Interviewer: What is the target, and where is the site?

Designer: It is a DNA-directed DNA polymerase from Candidatus Woykebacteria, possibly just one domain. The site spans helices and an adjoining loop.

Interviewer: The target sequence is: MIYLIHGQNQVDSRRFLSKLKSNYQNIESISGKHLTGDELKRTLPKFSHSLFGDKSALLIEGFKGEWPIIPTKLPEGLDIILWAEDKVELGKVEVKNFLFHRITKATVFKLADAILFKREKEALMLAAELISTKEPNEKIIGALGRGFYLVYCAKEDTLTGSQLATFAQKKITDQSKLWSKIGLKKALIYLLWSDVALKEGAKANLVFTSFVSRVAVT

The starting binder, a nanobody numbered sequentially, is: QVQLQESGGGSVQAGGSLRLSCVASGSTSSINAMDWYRQAPGKQRELVAGINRGGVTVYGDFVKGRFTISRDNAKNTVYLQMDSLKPEDTAVYYCAAEELTDMYYANFYWGHGTQVTVSS

Backbone model:
Amino acid sequence: MIYLIHGQNQVDSRRFLSKLKSNYQNIESISGKHLTGDELKRTLPKFSHSLFGDKSALLIEGFKGEWPIIPTKLPEGLDIILWAEDKVELGKVEVKNFLFHRITKATVFKLADAILFKREKEALMLAAELISTKEPNEKIIGALGRGFYLVYCAKEDTLTGSQLATFAQKKITDQSKLWSKIGLKKALIYLLWSDVALKEGAKANLVFTSFVSRVAVT
Amino acid sequence: QVQLQESGGGSVQAGGSLRLSCVASGSTSSINAMDWYRQAPGKQRELVAGINRGGVTVYGDFVKGRFTISRDNAKNTVYLQMDSLKPEDTAVYYCAAEELTDMYYANFYWGHGTQVTVSS
Repeated sequence: MIYLIHGQNQVDSRRFLSKLKSNYQNIESISGKHLTGDELKRTLPKFSHSLFGDKSALLIEGFKGEWPIIPTKLPEGLDIILWAEDKVELGKVEVKNFLFHRITKATVFKLADAILFKREKEALMLAAELISTKEPNEKIIGALGRGFYLVYCAKEDTLTGSQLATFAQKKITDQSKLWSKIGLKKALIYLLWSDVALKEGAKANLVFTSFVSRVAVT
Repeated sequence: QVQLQESGGGSVQAGGSLRLSCVASGSTSSINAMDWYRQAPGKQRELVAGINRGGVTVYGDFVKGRFTISRDNAKNTVYLQMDSLKPEDTAVYYCAAEELTDMYYANFYWGHGTQVTVSS
């Protein structure tokens, strides 16, 4: 059996790995850094052992997804566990696949950035994802409001920098160059109307799609 | 909890070069970015350059490719290579280290500053 445990949510992937490891009497770990398919082929016979029906695993830590040849025949009583720090693709290799995605809170801020950078197609995709994962409307509205407010402050040269992180200040300043003062005021008004519509029971996908499309031409 | 020591300031003729260094010490594991800021007499402190843990860099608009920020993680050191210096670059240059408190804000740790003077 070959297990693939991967994705950017390393907390959950490491937790799953620890639970899976408890099923084995013997576990050998090797680094996936610089590991080649030929090296793996030469190494696999050294780990095969099942004299007493013991379950053994070979753990490949930090697997990079560049595996030109995965053996289709494993030694009796040996499983392979691949753990990767990020999402990897193995093509046509048949594995038990466990993907651990990053949590969607970062996507709310990515939506705000996509809108503020005038990236309409990306913003529509992010909004659809947030709605499908049932992100609270209030959190979406709040993140958009904060983003537009900070960009407006940058446009008015009233952005306070004493506690604003350098990369955030640079990003917000760059975003402000894409907006007129009138356009920002209109966007804030559209956001207010969107918030009211949501509180009156309008469908989130219609409200946010309309908002994104409307501010993209403002 | 984080201490910063700048070096490499001094006087140079217009068109010359200087290289500033900043060594970080203390509790540096929480630092997300390191920056150079400058302040000329009578002016507000302004961003010169910043570099994050991922090696992504930002620059103030006035830099226009004349300055380069870099770092040596093994030495906990950031550098500012300043080329094609102009008299208007005359300022005190401050190293800063940033500890993020949320998406937009950080705690800043500041060095003492180093004087850069560019003569005509």

How do they meet?

Designer: The binder's CDR3 loop runs along target Q163 to A165, while its other loops and framework gather around target T166 and F167. All structures and binding changes here are computed predictions, not observations.

Interviewer: The first step mutates the binder with T57A, where threonine grazes target F167. Is that a predicted improvement or regression?

Designer: Neither; it performs on par. Alanine makes no steady contact and binder V56 loses its packing on F167, apparently at little cost.

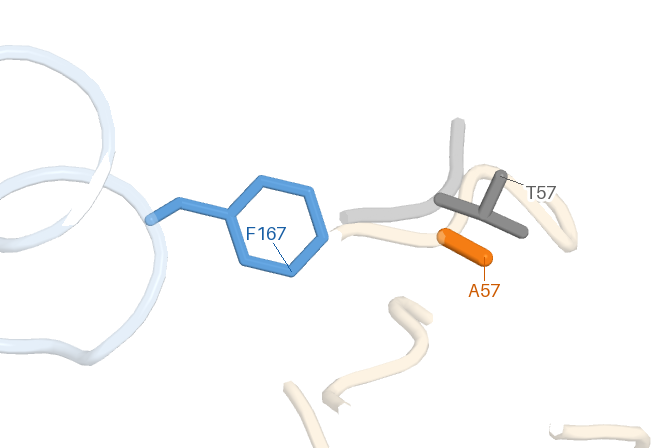
T57A near target F167, with the old side chain gray, the new orange and target residues blue. Each close-up shows one of several predicted models, with close polar atoms joined by dashes; the text follows the consensus of the predictions, so the two can differ.

Interviewer: Binder Y104 rests against target R146, L150 and I172, with a backbone hydrogen bond to A165. Which way does Y104T push predicted binding?

Designer: Sharply downward. No reliable pose emerges; threonine is probably too short to fill this pocket.

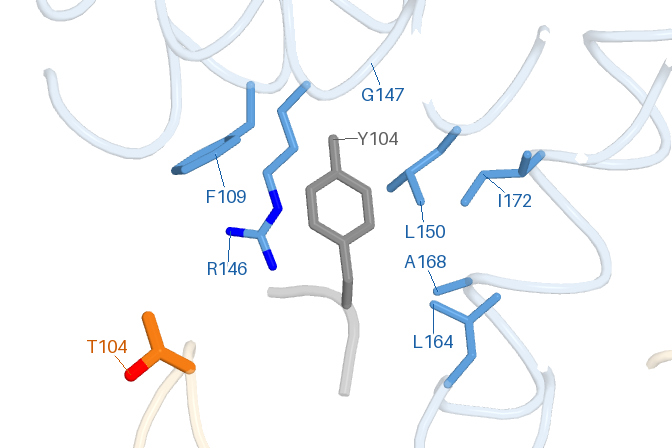
Y104T overlaid on the earlier pose, amid target R146, L150 and I172.

Interviewer: Binder D102 forms a salt bridge with target R146. Is D102W modelled as stronger or weaker?

Designer: Weaker. The pose shifts, with tryptophan touching target H101, F109 and R146 and hydrogen-bonding to the target's R102 backbone. That apparently cannot replace the charge pair.

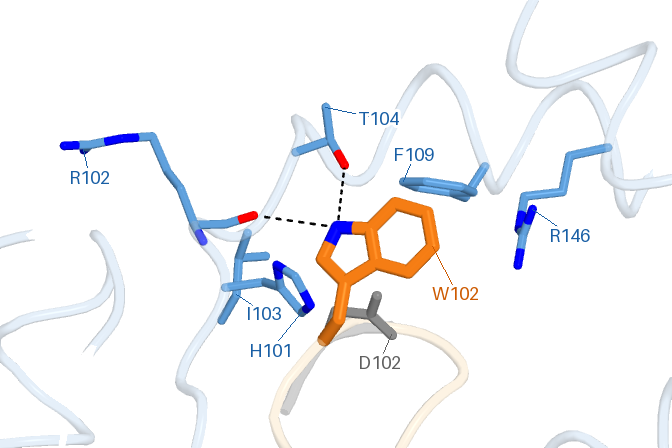
D102W near target H101, F109 and R146, with the old binder overlaid on the new pose.

Interviewer: And Y104F, in the pocket by target L150 and I172: tighter, looser or the same?

Designer: Looser, as predicted here. Phenylalanine keeps the backbone bond and packs against target F109, R146 and L150, but loses I172. Tyrosine's hydroxyl may help seat the ring.

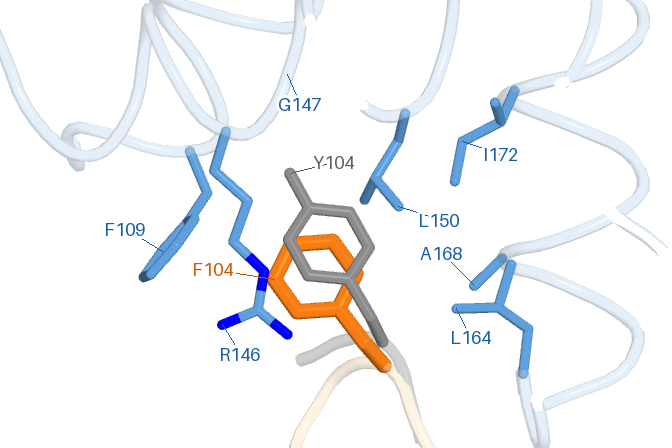
Y104F amid target F109, R146, L150 and I172.

Interviewer: Binder T57 and L100 brush target F167 and A165 respectively, while binder M103 lies against target F109. Does T57S+L100E+M103L weaken predicted binding?

Designer: No, it is equivalent. Serine still brushes F167, glutamate finds no steady partner, and leucine preserves the nonpolar contact with F109.

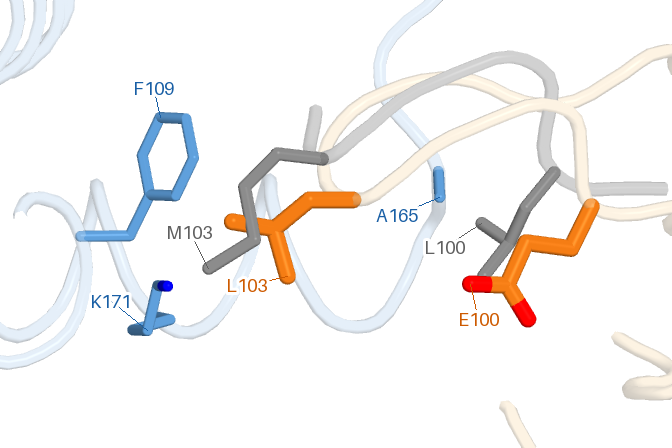
M103L and L100E with target F109, A165 and K171.

Interviewer: Is L100I, at that light contact with target A165, predicted to bind more strongly?

Designer: No, it appears comparable. Isoleucine also just skims A165, suggesting a peripheral position.

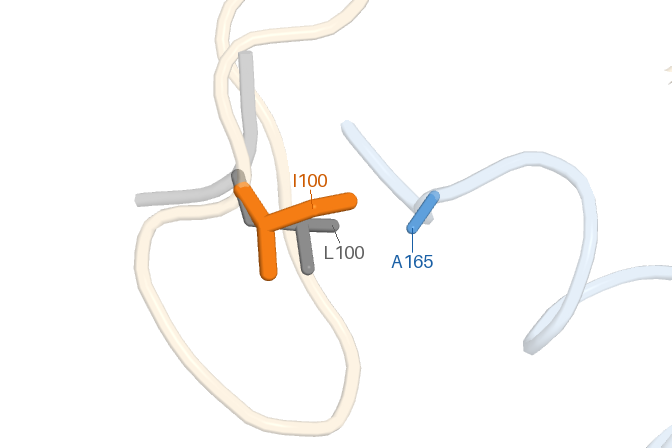
L100I beside target A165.

Interviewer: Binder D35 touches and hydrogen-bonds to target T166. Is D35R an improvement or a regression?

Designer: A large predicted regression, with no trustworthy pose. A long, positive arginine probably cannot stand in for a compact hydrogen-bond acceptor.

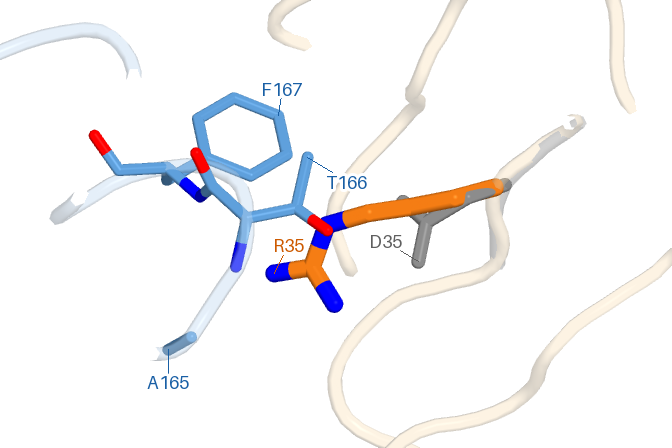
D35R overlaid on the earlier pose, near target T166.

Interviewer: Binder G50 scarcely reaches target F167. Where does G50D send predicted binding?

Designer: Far downward. The binder has no dependable placement, perhaps because this spot lacks room for a side chain or cannot bury a charge.

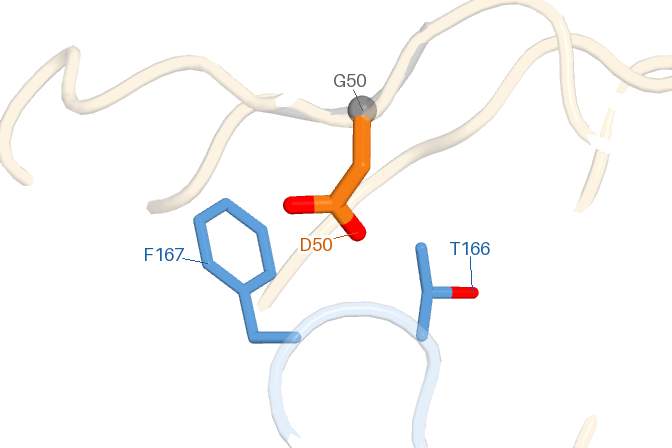
G50D overlaid on the earlier pose, near target T166 and F167.

Interviewer: M103P replaces the methionine against target F109. Stronger or weaker?

Designer: Stronger in the prediction, so it becomes the current lead. Proline keeps that contact, although binder D61 loses its salt bridges to target K170 and K177. The contacts don't explain the gain; proline may stiffen CDR3 in a suitable shape.

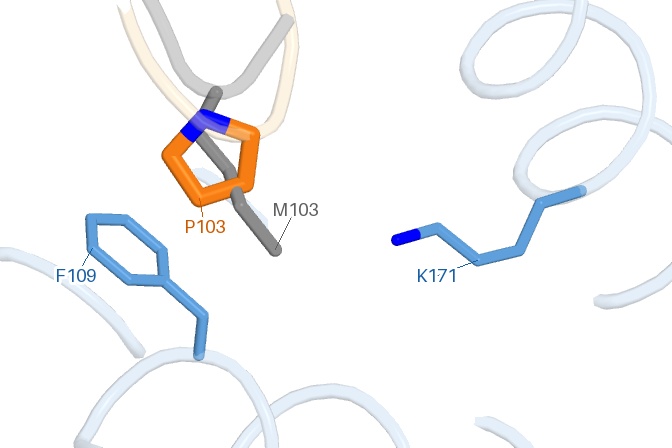
M103P with target F109 and K171.

Interviewer: Binder N52 meets target F167, binder E98 hydrogen-bonds to target T166, and binder Y105 covers target Q163 and L164. Your verdict on N52Y+E98T+Y105F?

Designer: Much looser in the model, without a credible pose. Losing glutamate's hydrogen bonds is a plausible cause, but no mutation is isolated.

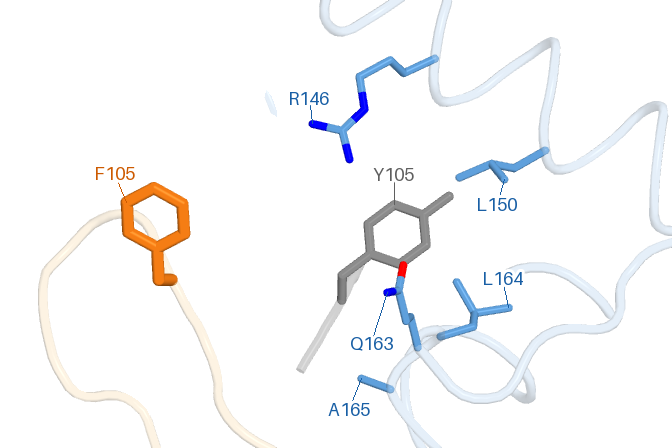
Y105F overlaid on the earlier pose, near target Q163 and L164.

Interviewer: Does N52V alone, at the contact with target F167, weaken binding?

Designer: Yes, it is predicted weaker. Valine still meets F167, but binder A33 no longer does. The branched side chain may disturb the fit around the ring.

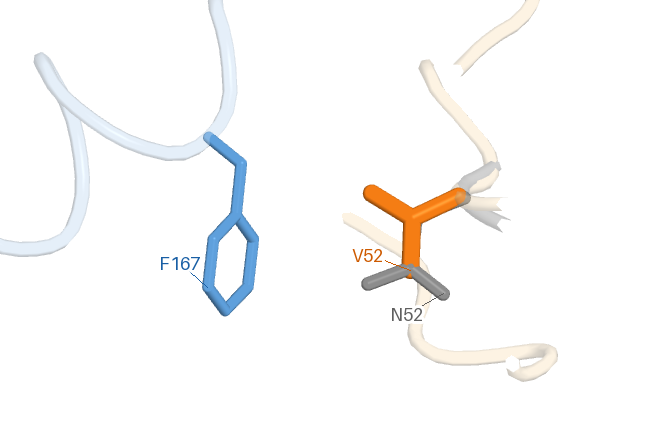
N52V beside target F167, with the old binder overlaid on the new pose.

Interviewer: V56I+P103M+Y105R changes residues touching target F167, F109, and Q163 with L164, respectively. Is it predicted to bind more strongly?

Designer: No, more weakly. Isoleucine only grazes F167, methionine retains F109, and arginine approaches the likewise positive target R146. Binder D102 loses its salt bridge, though binder D61 regains its own. Repulsion and removing proline could both contribute.

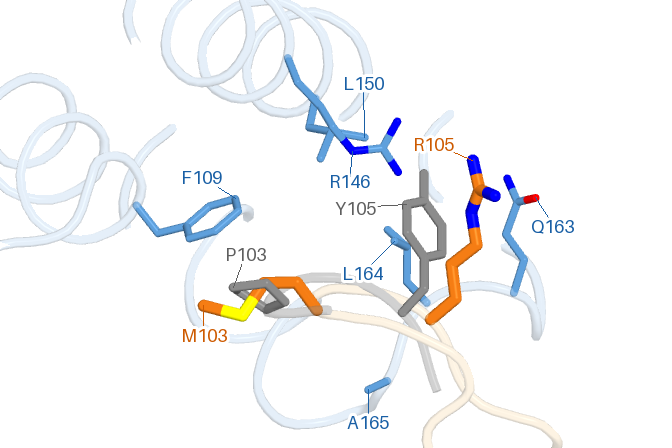
Y105R and P103M with target F109, R146 and Q163.

Interviewer: Is Y105H, over target Q163 and L164, an improvement or a regression?

Designer: A predicted regression. Histidine keeps those contacts and binder E98 gains one with target A165, but binder D102's bridge to target R146 disappears, which may explain the decline.

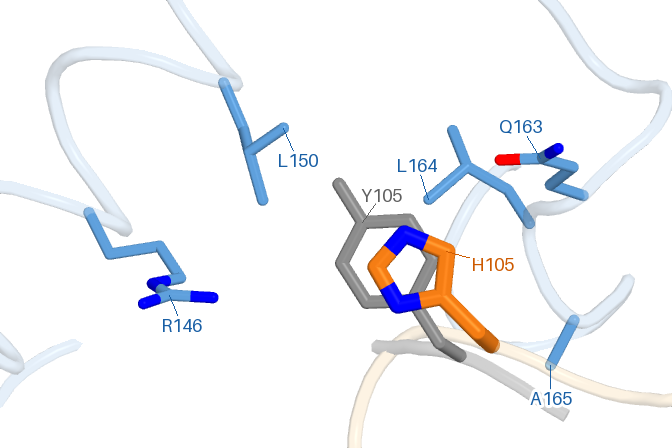
Y105H with target R146, Q163 and L164.

Interviewer: Which way does G50K, at the glycine skimming target F167, push binding?

Designer: Steeply downward in the prediction, leaving no reliable pose. Since either charge fares badly, crowding or charge burial seems likely.

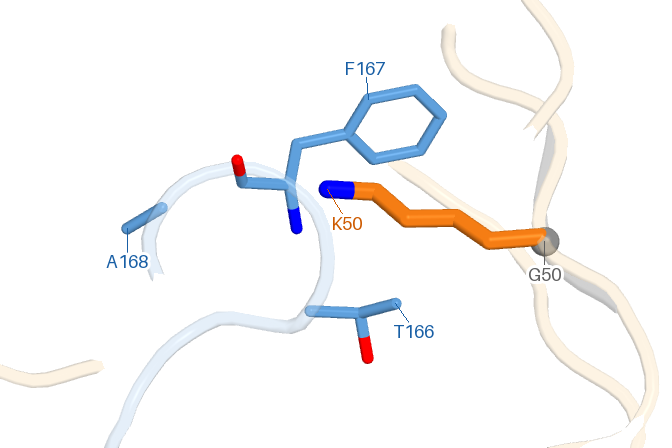
G50K overlaid on the earlier pose, near target T166 and F167.

Interviewer: Binder V58 sits against target F167 and K170. Is V58L stronger or weaker than the current lead?

Designer: Predicted stronger, and it is carried forward with M103P. Leucine keeps those contacts and reaches target T166, probably filling spare space.

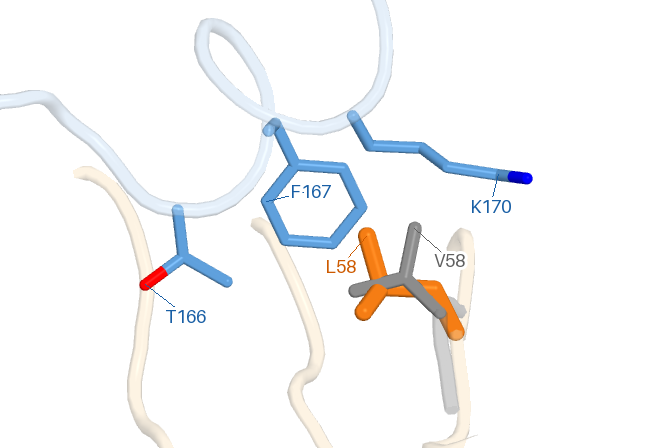
V58L with target T166, F167 and K170.

Interviewer: G50R+D102N+Y105W alters the glycine by target F167, the bridge to target R146 and the ring over target Q163 and L164. Tighter, looser or the same?

Designer: Far looser in the model, with no convincing placement. Earlier steps make binder G50 a suspect, though neutralizing binder D102 or adding tryptophan could also matter.

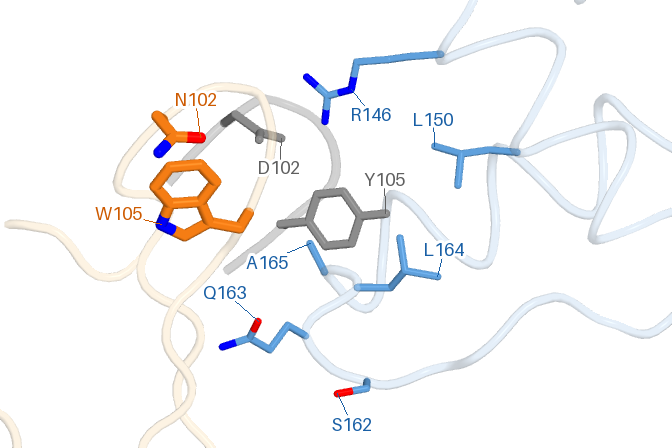
Y105W and D102N overlaid on the earlier pose, near target R146, Q163 and L164.

Interviewer: Binder V56 contacts target F167, binder T101 has no steady partner, and binder Y105 covers target Q163 and L164. Does V56D+T101I+Y105V weaken binding?

Designer: No, it is predicted stronger and becomes the current lead. Aspartate only brushes F167, isoleucine has no steady contact, and valine retains just Q163. These contacts don't explain the gain, and no single mutation can take credit.

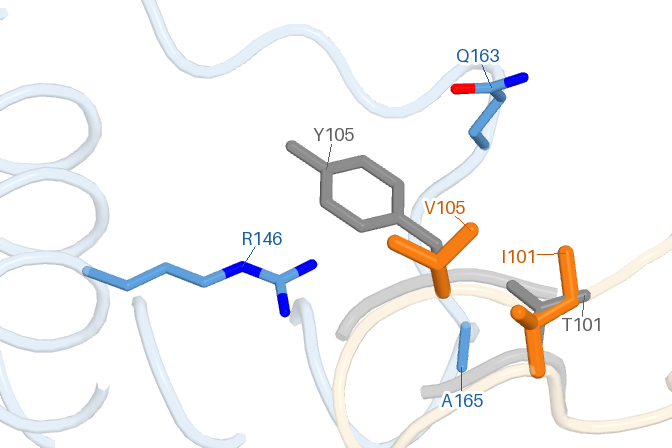
Y105V and T101I near target R146, Q163 and A165, with the old binder overlaid on the new pose.

Interviewer: Which design is best overall?

Designer: V56D+V58L+T101I+M103P+Y105V, predicted to bind far better than the start, with a confidently modelled interface. Its sequence is: QVQLQESGGGSVQAGGSLRLSCVASGSTSSINAMDWYRQAPGKQRELVAGINRGGDTLYGDFVKGRFTISRDNAKNTVYLQMDSLKPEDTAVYYCAAEELIDPYVANFYWGHGTQVTVSS

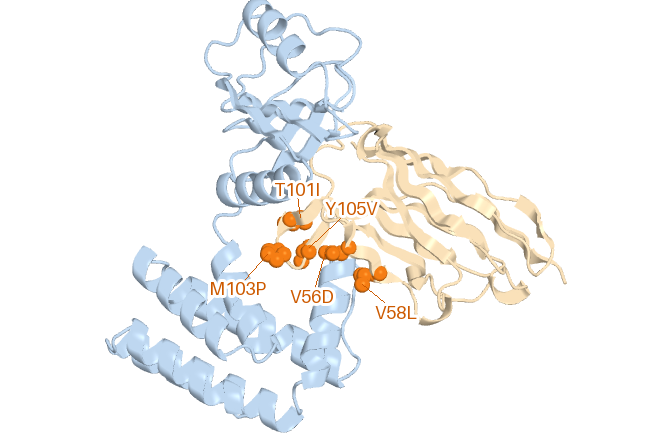
The final complex, with the target pale blue, the binder pale orange and mutated side chains as orange spheres.

Interviewer: What does this target want from a binder?

Designer: The predictions favor hydrogen-bond partners around target T166, supplied by binder D35, Y37 and E98. Around target F167, they favor compact binder residues A33, G50 and N52, with leucine at 58.

In CDR3, they favor aspartate at 102 facing target R146, proline at 103 against target F109, and tyrosine at 104 in the pocket by target L150 and I172. Backbone hydrogen bonds from binder Y104 and A106 hold the target loop, with binder F108 packed alongside.

Binder positions 57 and 100 appear tolerant, and 105 accepts valine, at least alongside V56D+T101I. The predictions disfavor charged side chains at 50, arginine at 35, valine at 52, trimming Y104, and changes that break the salt bridge to target R146.